# Fitting an antibody to the helical face of YcnE

A proline lodged within a helix marked this site on the putative monooxygenase YcnE, its nonpolar ring lying between polar and charged neighbours. The binder was an antibody Fv, numbered sequentially along each chain. All structures and binding effects described here were predicted by computation, and none was measured.

Target sequence: MIKIIAKNFVKKDKIEEVLKLSKELVEATVKEEGCISYEMYQDVKDNTILTMIETWENKETLTLHSQSEHFQRIVPTMSVFMEKPTEMNVYNKVL

Starting Fv: VH: EVQLQQSGVELVRAGSSVKMSCKASGYTFTEYFMNWVKQRPGQGLEWIGYNDLLIDTTTYNEKFKGKTTLTVDKSSNTAYMQLRSLTSEDSAVYFCARASRFPGPGYFEYWGQGTTLTVSS VL: DIQMTQIPSSLSASLGDRVSISCRASQDIYKNLNWYQQKPDGTIKLLIYFASSLQSGVPSRFSGSGSGTDYSLTISNLEQEDIATYFCQQLFKVPLTFGGGTKLEIK

Predicted starting complex, target first:
Amino acid sequence: MIKIIAKNFVKKDKIEEVLKLSKELVEATVKEEGCISYEMYQDVKDNTILTMIETWENKETLTLHSQSEHFQRIVPTMSVFMEKPTEMNVYNKVL
Amino acid sequence: EVQLQQSGVELVRAGSSVKMSCKASGYTFTEYFMNWVKQRPGQGLEWIGYNDLLIDTTTYNEKFKGKTTLTVDKSSNTAYMQLRSLTSEDSAVYFCARASRFPGPGYFEYWGQGTTLTVSS
Amino acid sequence: DIQMTQIPSSLSASLGDRVSISCRASQDIYKNLNWYQQKPDGTIKLLIYFASSLQSGVPSRFSGSGSGTDYSLTISNLEQEDIATYFCQQLFKVPLTFGGGTKLEIK
Repeated sequence: MIKIIAKNFVKKDKIEEVLKLSKELVEATVKEEGCISYEMYQDVKDNTILTMIETWENKETLTLHSQSEHFQRIVPTMSVFMEKPTEMNVYNKVL
Repeated sequence: EVQLQQSGVELVRAGSSVKMSCKASGYTFTEYFMNWVKQRPGQGLEWIGYNDLLIDTTTYNEKFKGKTTLTVDKSSNTAYMQLRSLTSEDSAVYFCARASRFPGPGYFEYWGQGTTLTVSS
Repeated sequence: DIQMTQIPSSLSASLGDRVSISCRASQDIYKNLNWYQQKPDGTIKLLIYFASSLQSGVPSRFSGSGSGTDYSLTISNLEQEDIATYFCQQLFKVPLTFGGGTKLEIK
């Protein structure tokens, strides 16, 4: 079981566009085999920080996610709206 | 500064194996993808596959699965490509290329200088 | 597999000219298209990502456009250093695939 925390730093004037694209991404991703959870959170102190918190059964299902049609169609579009590169941390579940 | 330094020219006999290297510096090696690309003389580019260094997975172009093995050594920040059962069709320049996680593994932001392989009978 | 058809295969132009290179995908790739430059010494660098976004450090005389299946790279005010082979590449689906290349020469 793998936990992903992906912090996105969105350009100030692009928050609504990223939220719209993220909604489509979430709706498709939760249907994938091996997706346990896939939810976006907005930082309470800085509304330009949108964090995807993900749980995947294993690294193989995470790899298939990154190669999926919806990922490759949507994520590159969102990357153009970012102020800086996404900060991504990967965790194994230990408890 | 990001650098990918590839191993030198290889001249090898048909039927043997070769292992070439791509040493990375100037960034956190384990946060990216490492791709390999083949270019035959006077021809275009073919993608071979990548290692995802963050989750330790490997993805191959099906065309190359029986031909290649892609490995990494995290302690030396080095990626390796082994080619087996060499034929003249394997004579080419081989590039390593680092890709960012966003926009994705096909975003070849930095390239090595290439390793020339010549297979002789 | 997604086939990338790149036209022309070679191109000859004068300094200061404006040139365009075409790239067609066999299916919609949703702007998942990059352009690379390979210099005569064999070195490769990224020019354009996501069809139209300029990579850091690349001169603004390079531009990309397109959507769906049809994409182009345009070089304005051609300079001597632009002598190279140019490749398009789709990153929408594995296997990642490249166009056949366009060799640009200066008259």

That proline was the target's Pro76. In the starting model, heavy-chain CDR-H3 and light-chain CDR-L2 met over it, while the other light-chain loops covered the target's Gln72 and Arg73. CDR-H2 reached from the target's Lys59, Thr63 and Gln67 to the strand bearing Met88 and Val90. Each step was built on the incumbent, the best design up to that point.

## Step 1. Heavy-chain positions 33 and 103

With tyrosine in place of heavy-chain Phe33 and phenylalanine in place of heavy-chain Pro103, the design scored above the start and became the incumbent. Position 33 made no stable target contact either way. In CDR-H3, proline had reached only the target's Pro76, whereas the larger ring also covered Ser79 and Val80. Neighbouring heavy-chain Phe102 exchanged the target's Val75 and Thr86 for Lys84 and Pro85, and its backbone hydrogen-bonded to Ser79. Broader nonpolar coverage plausibly helped, although the replacements were not separated.

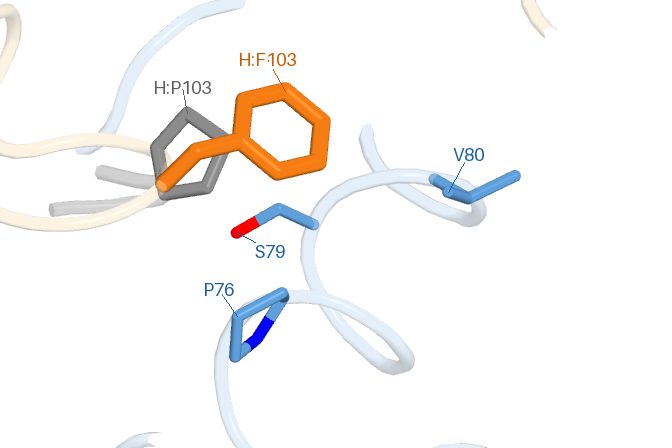
Phenylalanine in place of heavy-chain Pro103, with the old side chain gray, the new one orange, and target Pro76, Ser79 and Val80 blue. Dashes in these pictures mark polar contacts in a single prediction; the discussion ignores those that don't recur across predictions.

## Step 2. Heavy-chain positions 31 and 108

Lysine in place of heavy-chain Glu31, together with glutamate in place of heavy-chain Phe108, improved the modelled interface, and both were carried forward. Neither the CDR-H1 position nor the CDR-H3 position held a stable target contact before or after, so contacts left the gain unexplained.

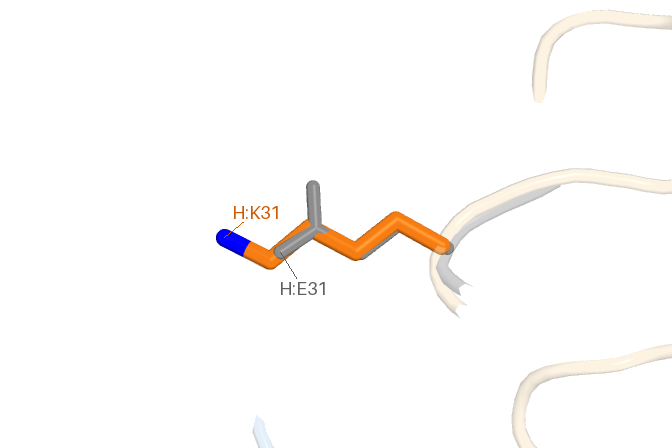
Lysine in place of heavy-chain Glu31, with no target residue near enough to draw.

## Step 3. Light-chain positions 50 and 92

Aspartate in place of light-chain Phe50 and arginine in place of light-chain Phe92 scored far below the incumbent. The variant could not be placed reliably on the target. Phe50, in CDR-L2, had covered the target's Pro76, Thr77 and Val80, while Phe92, in CDR-L3, had lain against Glu69, Gln72 and Arg73. Charged groups were probably poor substitutes for these rings, but the loss could not be assigned to either alone.

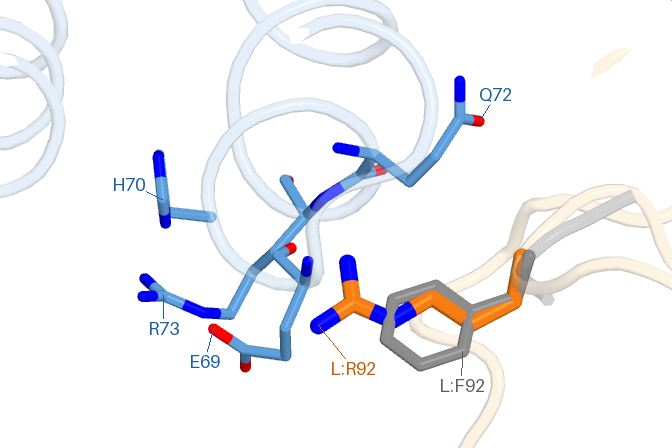
Arginine in place of light-chain Phe92, laid onto the earlier pose beside target Glu69, His70, Gln72 and Arg73.

## Step 4. Heavy-chain position 103

The modelled interface deteriorated with leucine in place of heavy-chain Phe103, which was therefore kept. Leucine still met the target's Pro76 but no longer reached Ser79, and heavy-chain Phe102 lost the target's Lys84. Since both side chains are hydrophobic, the ring's reach and flat shape seemed to matter.

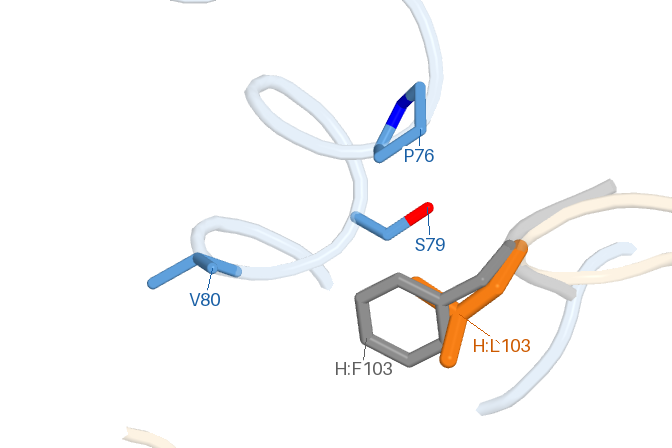
Leucine in place of heavy-chain Phe103, near target Pro76, Ser79 and Val80.

## Step 5. Light-chain position 92

Histidine in place of light-chain Phe92 scored far below the incumbent. It retained the target's Gln72 but let go of Glu69 and Arg73. Those residues have charged tips on nonpolar stems, which a phenyl ring can cover. The smaller, more polar imidazole apparently did this poorly.

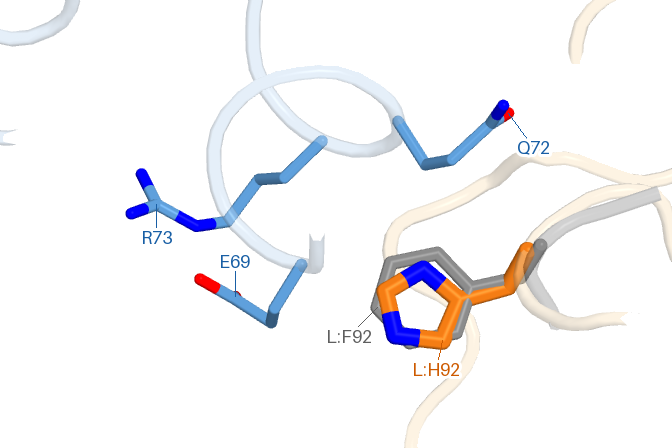
Histidine in place of light-chain Phe92, near target Glu69, Gln72 and Arg73.

## Step 6. Heavy-chain position 54 and light-chain position 94

When proline stood in place of heavy-chain Leu54 and serine in place of light-chain Val94, the modelled interface deteriorated. Leucine had rested against the target's Met88 and Val90, which the compact proline only grazed. In CDR-L3, serine lost valine's marginal contact with the target's Gln67. Poorer coverage of the hydrophobic strand was a likely cost, though either replacement could have contributed.

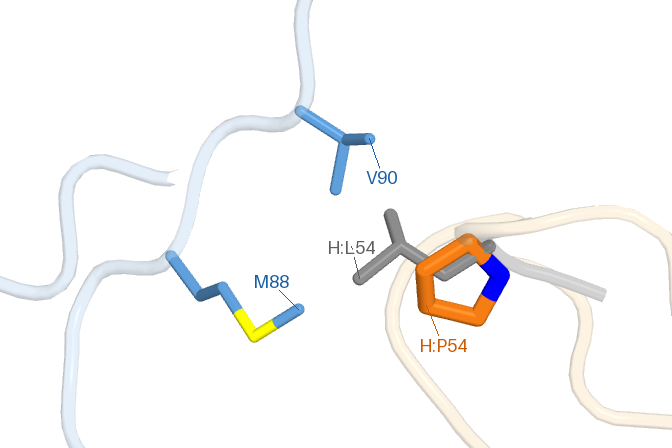
Proline in place of heavy-chain Leu54, beside target Met88 and Val90.

## Step 7. Light-chain position 94

Aspartate in place of light-chain Val94 scored below the incumbent. Both residues merely brushed the target's Gln67, so the contacts offered no explanation. One possibility was the cost of bringing a charge to the interface rim without a partner.

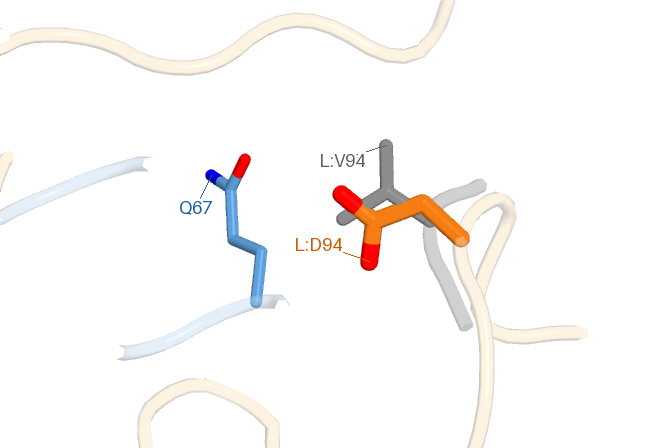
Aspartate in place of light-chain Val94, near target Gln67.

## Step 8. Heavy-chain position 55 and light-chain position 32

With leucine in place of heavy-chain Ile55 and serine in place of light-chain Asn32, the modelled interface deteriorated sharply. Leucine preserved isoleucine's backbone hydrogen bond to the target's Lys59 and its contacts with Leu62 and Val90. In CDR-L1, however, the shorter serine lost asparagine's hydrogen bond to the target's Gln72 backbone and only skimmed Gln72 and Pro76. That made serine the likelier cause, without proving it.

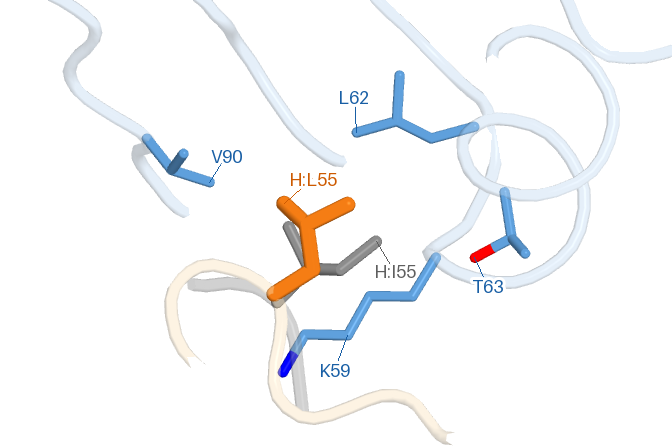
Leucine in place of heavy-chain Ile55, among target Lys59, Leu62, Thr63 and Val90.

## Step 9. Light-chain position 32

Lysine in place of light-chain Asn32 scored far below the incumbent and yielded no dependable model of the complex. Asparagine's short, neutral amide had bonded to the target's Gln72 backbone. A long, positive side chain probably fitted badly in that space, close to the target's Arg73.

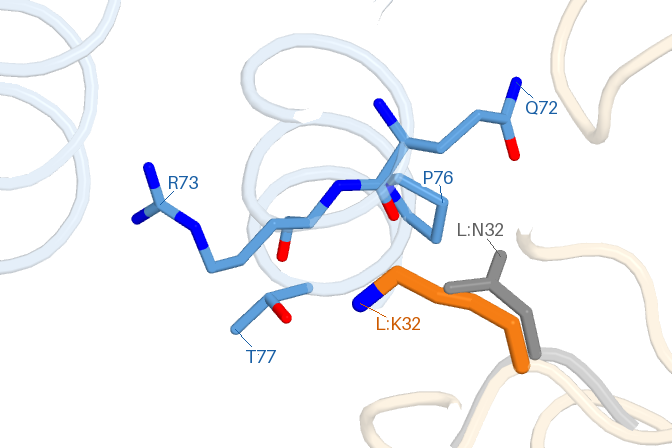
Lysine in place of light-chain Asn32, laid onto the earlier pose beside target Gln72, Arg73, Pro76 and Thr77.

## Step 10. Position 50 of both chains

Phenylalanine in place of heavy-chain Tyr50, combined with asparagine in place of light-chain Phe50, made the modelled interface deteriorate markedly. Removing the tyrosine hydroxyl abolished a CDR-H2 hydrogen bond to the target's Gln67. Asparagine traded the ring's nonpolar coverage for hydrogen bonds to the target's Ser79 and Pro76 backbone. Light-chain Asn32 gained contact with Pro76, but heavy-chain Phe102 lost its bond to Ser79 and its hold on Lys84 and Pro85. The new hydrogen bonds apparently did not repay the combined losses.

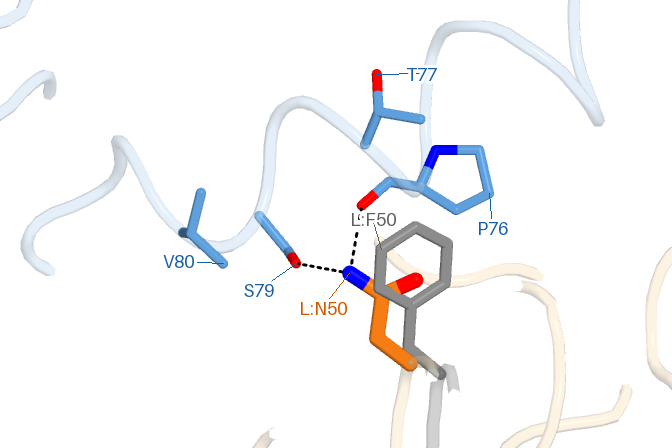
Asparagine in place of light-chain Phe50, near target Pro76, Thr77, Ser79 and Val80.

## Step 11. Heavy-chain position 104

Threonine in place of heavy-chain Gly104 scored above the incumbent and succeeded it. Glycine had scarcely reached the target's Phe71 and Gln72, whereas threonine settled against Ser79 and Met82. Heavy-chain Phe102 left Ser79 for the target's Val75 and Met88, and the backbone bond to the target's Lys59 passed from heavy-chain Ile55 to Asp56. The small, branched side chain may have both filled space and restrained CDR-H3.

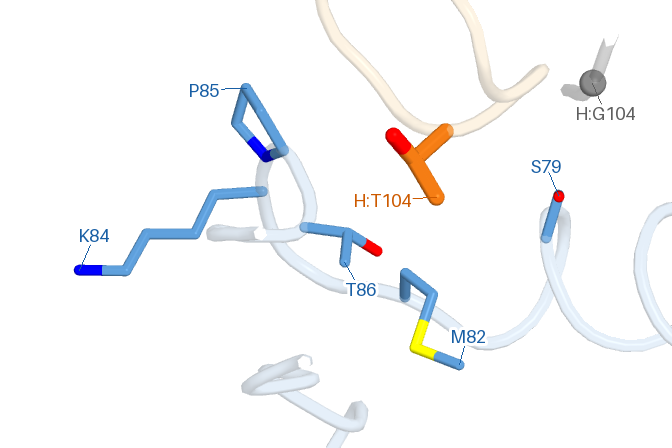
Threonine in place of heavy-chain Gly104, with the old binder laid onto the new pose beside target Ser79, Met82, Lys84, Pro85 and Thr86.

## Step 12. Heavy-chain position 105 and light-chain position 32

The design with methionine in place of heavy-chain Pro105 and tyrosine in place of light-chain Asn32 scored far below the incumbent. Proline had fitted against the target's loop at Met82, Glu83 and Lys84, while methionine only brushed Glu83 and Pro85. Tyrosine kept the bond to the target's Gln72 backbone and added another to that residue. Yet heavy-chain Phe103 lost Pro76, heavy-chain Thr104 lost Met82, and light-chain Phe50 lost Val80. A looser loop, a bulky tyrosine, or both could have unseated these neighbours.

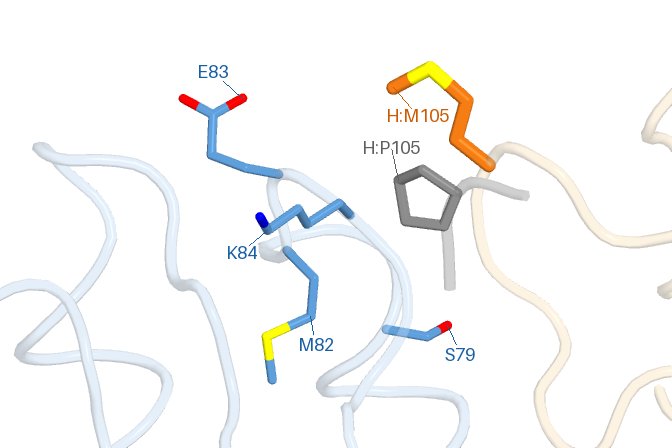
Methionine in place of heavy-chain Pro105, near target Ser79, Met82, Glu83 and Lys84.

## Step 13. Light-chain position 50

Histidine in place of light-chain Phe50 scored about level with the incumbent and was not adopted. It stayed against the target's Pro76 while giving up Thr77 and Val80. A ring over the proline thus appeared sufficient here, in contrast to the demands at light-chain position 92.

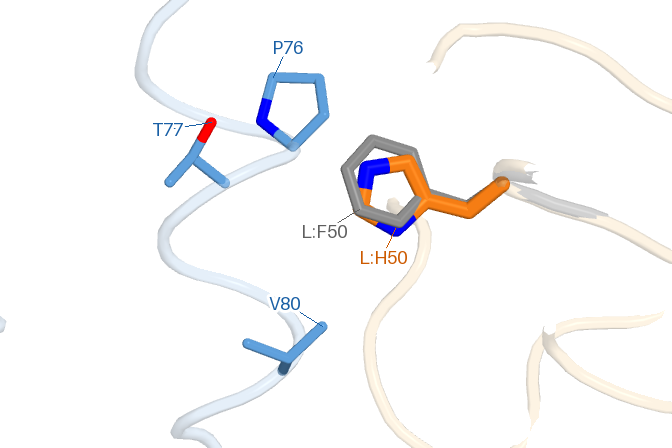
Histidine in place of light-chain Phe50, near target Pro76, Thr77 and Val80.

## Step 14. Heavy-chain position 31

Aspartate in place of heavy-chain Lys31 left the modelled interface essentially unchanged, and lysine stayed. Lysine had only grazed the target's Met88, and aspartate made no lasting contact. Tolerance of this charge reversal suggested that the positive charge gained in step 2 mattered little.

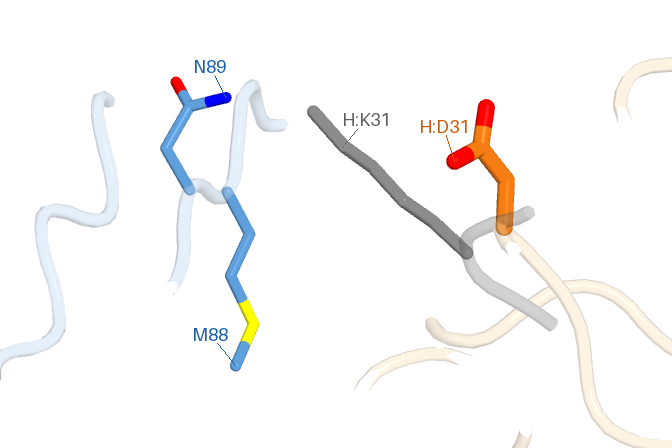
Aspartate in place of heavy-chain Lys31, near target Met88 and Asn89.

## Step 15. Heavy-chain positions 33 and 54

Glutamate in place of heavy-chain Tyr33 and tyrosine in place of heavy-chain Leu54 scored far below the incumbent. Glutamate lost a faint contact with the target's Ser66. Tyr54 still covered the target's Met88 and Val90 and added hydrogen bonds to their backbone, but CDR-H3 contacts shifted. Heavy-chain Phe102 exchanged the target's Val75 and Thr86 for Phe71, and Ser79 passed from heavy-chain Thr104 to Pro105. The new charge or the added bulk may have disturbed this fit.

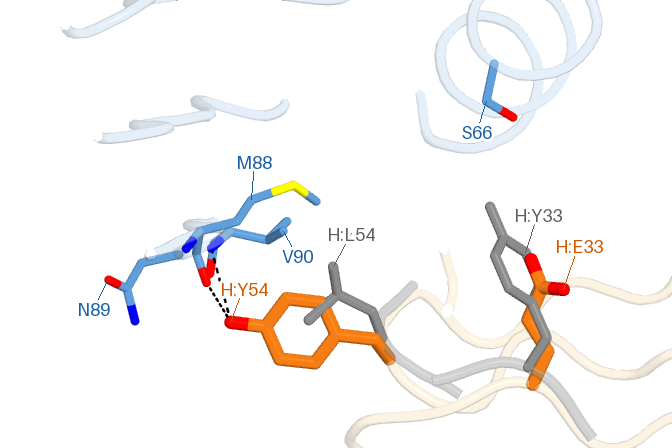
Tyrosine in place of heavy-chain Leu54 and glutamate in place of heavy-chain Tyr33, near target Ser66, Met88, Asn89 and Val90.

## The resulting design

The step 11 design was the best overall, scoring far above the start with a confidently predicted interface. It carried heavy-chain Lys31, Tyr33, Phe103, Thr104 and Glu108, with the light chain unaltered.

Final Fv: VH: EVQLQQSGVELVRAGSSVKMSCKASGYTFTKYYMNWVKQRPGQGLEWIGYNDLLIDTTTYNEKFKGKTTLTVDKSSNTAYMQLRSLTSEDSAVYFCARASRFFTPGYEEYWGQGTTLTVSS VL: DIQMTQIPSSLSASLGDRVSISCRASQDIYKNLNWYQQKPDGTIKLLIYFASSLQSGVPSRFSGSGSGTDYSLTISNLEQEDIATYFCQQLFKVPLTFGGGTKLEIK

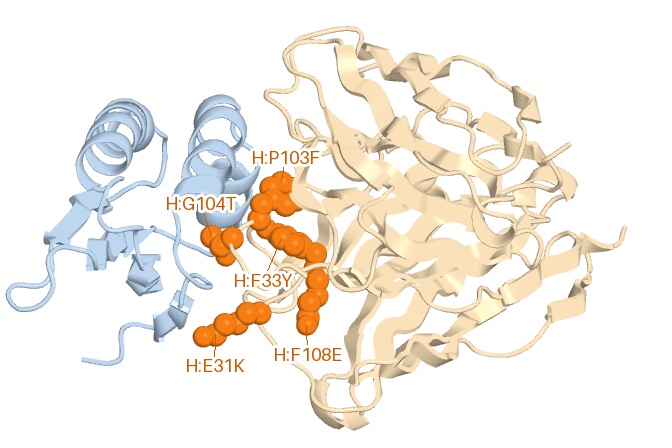
The final complex, with the target pale blue, the binder pale orange, and side chains differing from the start as orange spheres.

## What the target favored

The predictions favored rings around the target's Pro76: phenylalanine at heavy-chain 103, and phenylalanine or histidine at light-chain 50. The stems of the target's Glu69, Gln72 and Arg73 suited light-chain Phe92, and the Gln72 backbone suited the compact amide of light-chain Asn32. Threonine was preferred to glycine at heavy-chain 104, against the target's Ser79 and Met82.

Other contacts were retained without being tested singly. Heavy-chain Leu54, Ile55 and Phe102 covered the hydrophobic surface around the target's Met88 and Val90, and heavy-chain Pro105 met the Met82 loop. Heavy-chain Tyr50 and Thr59 hydrogen-bonded to the target's Gln67, and heavy-chain Thr57 to Thr63.

The predictions disfavored lysine at light-chain 32, histidine at light-chain 92, aspartate at light-chain 94 and leucine at heavy-chain 103. They also argued against accepting extra hydrogen bonds when the surrounding nonpolar fit was disturbed.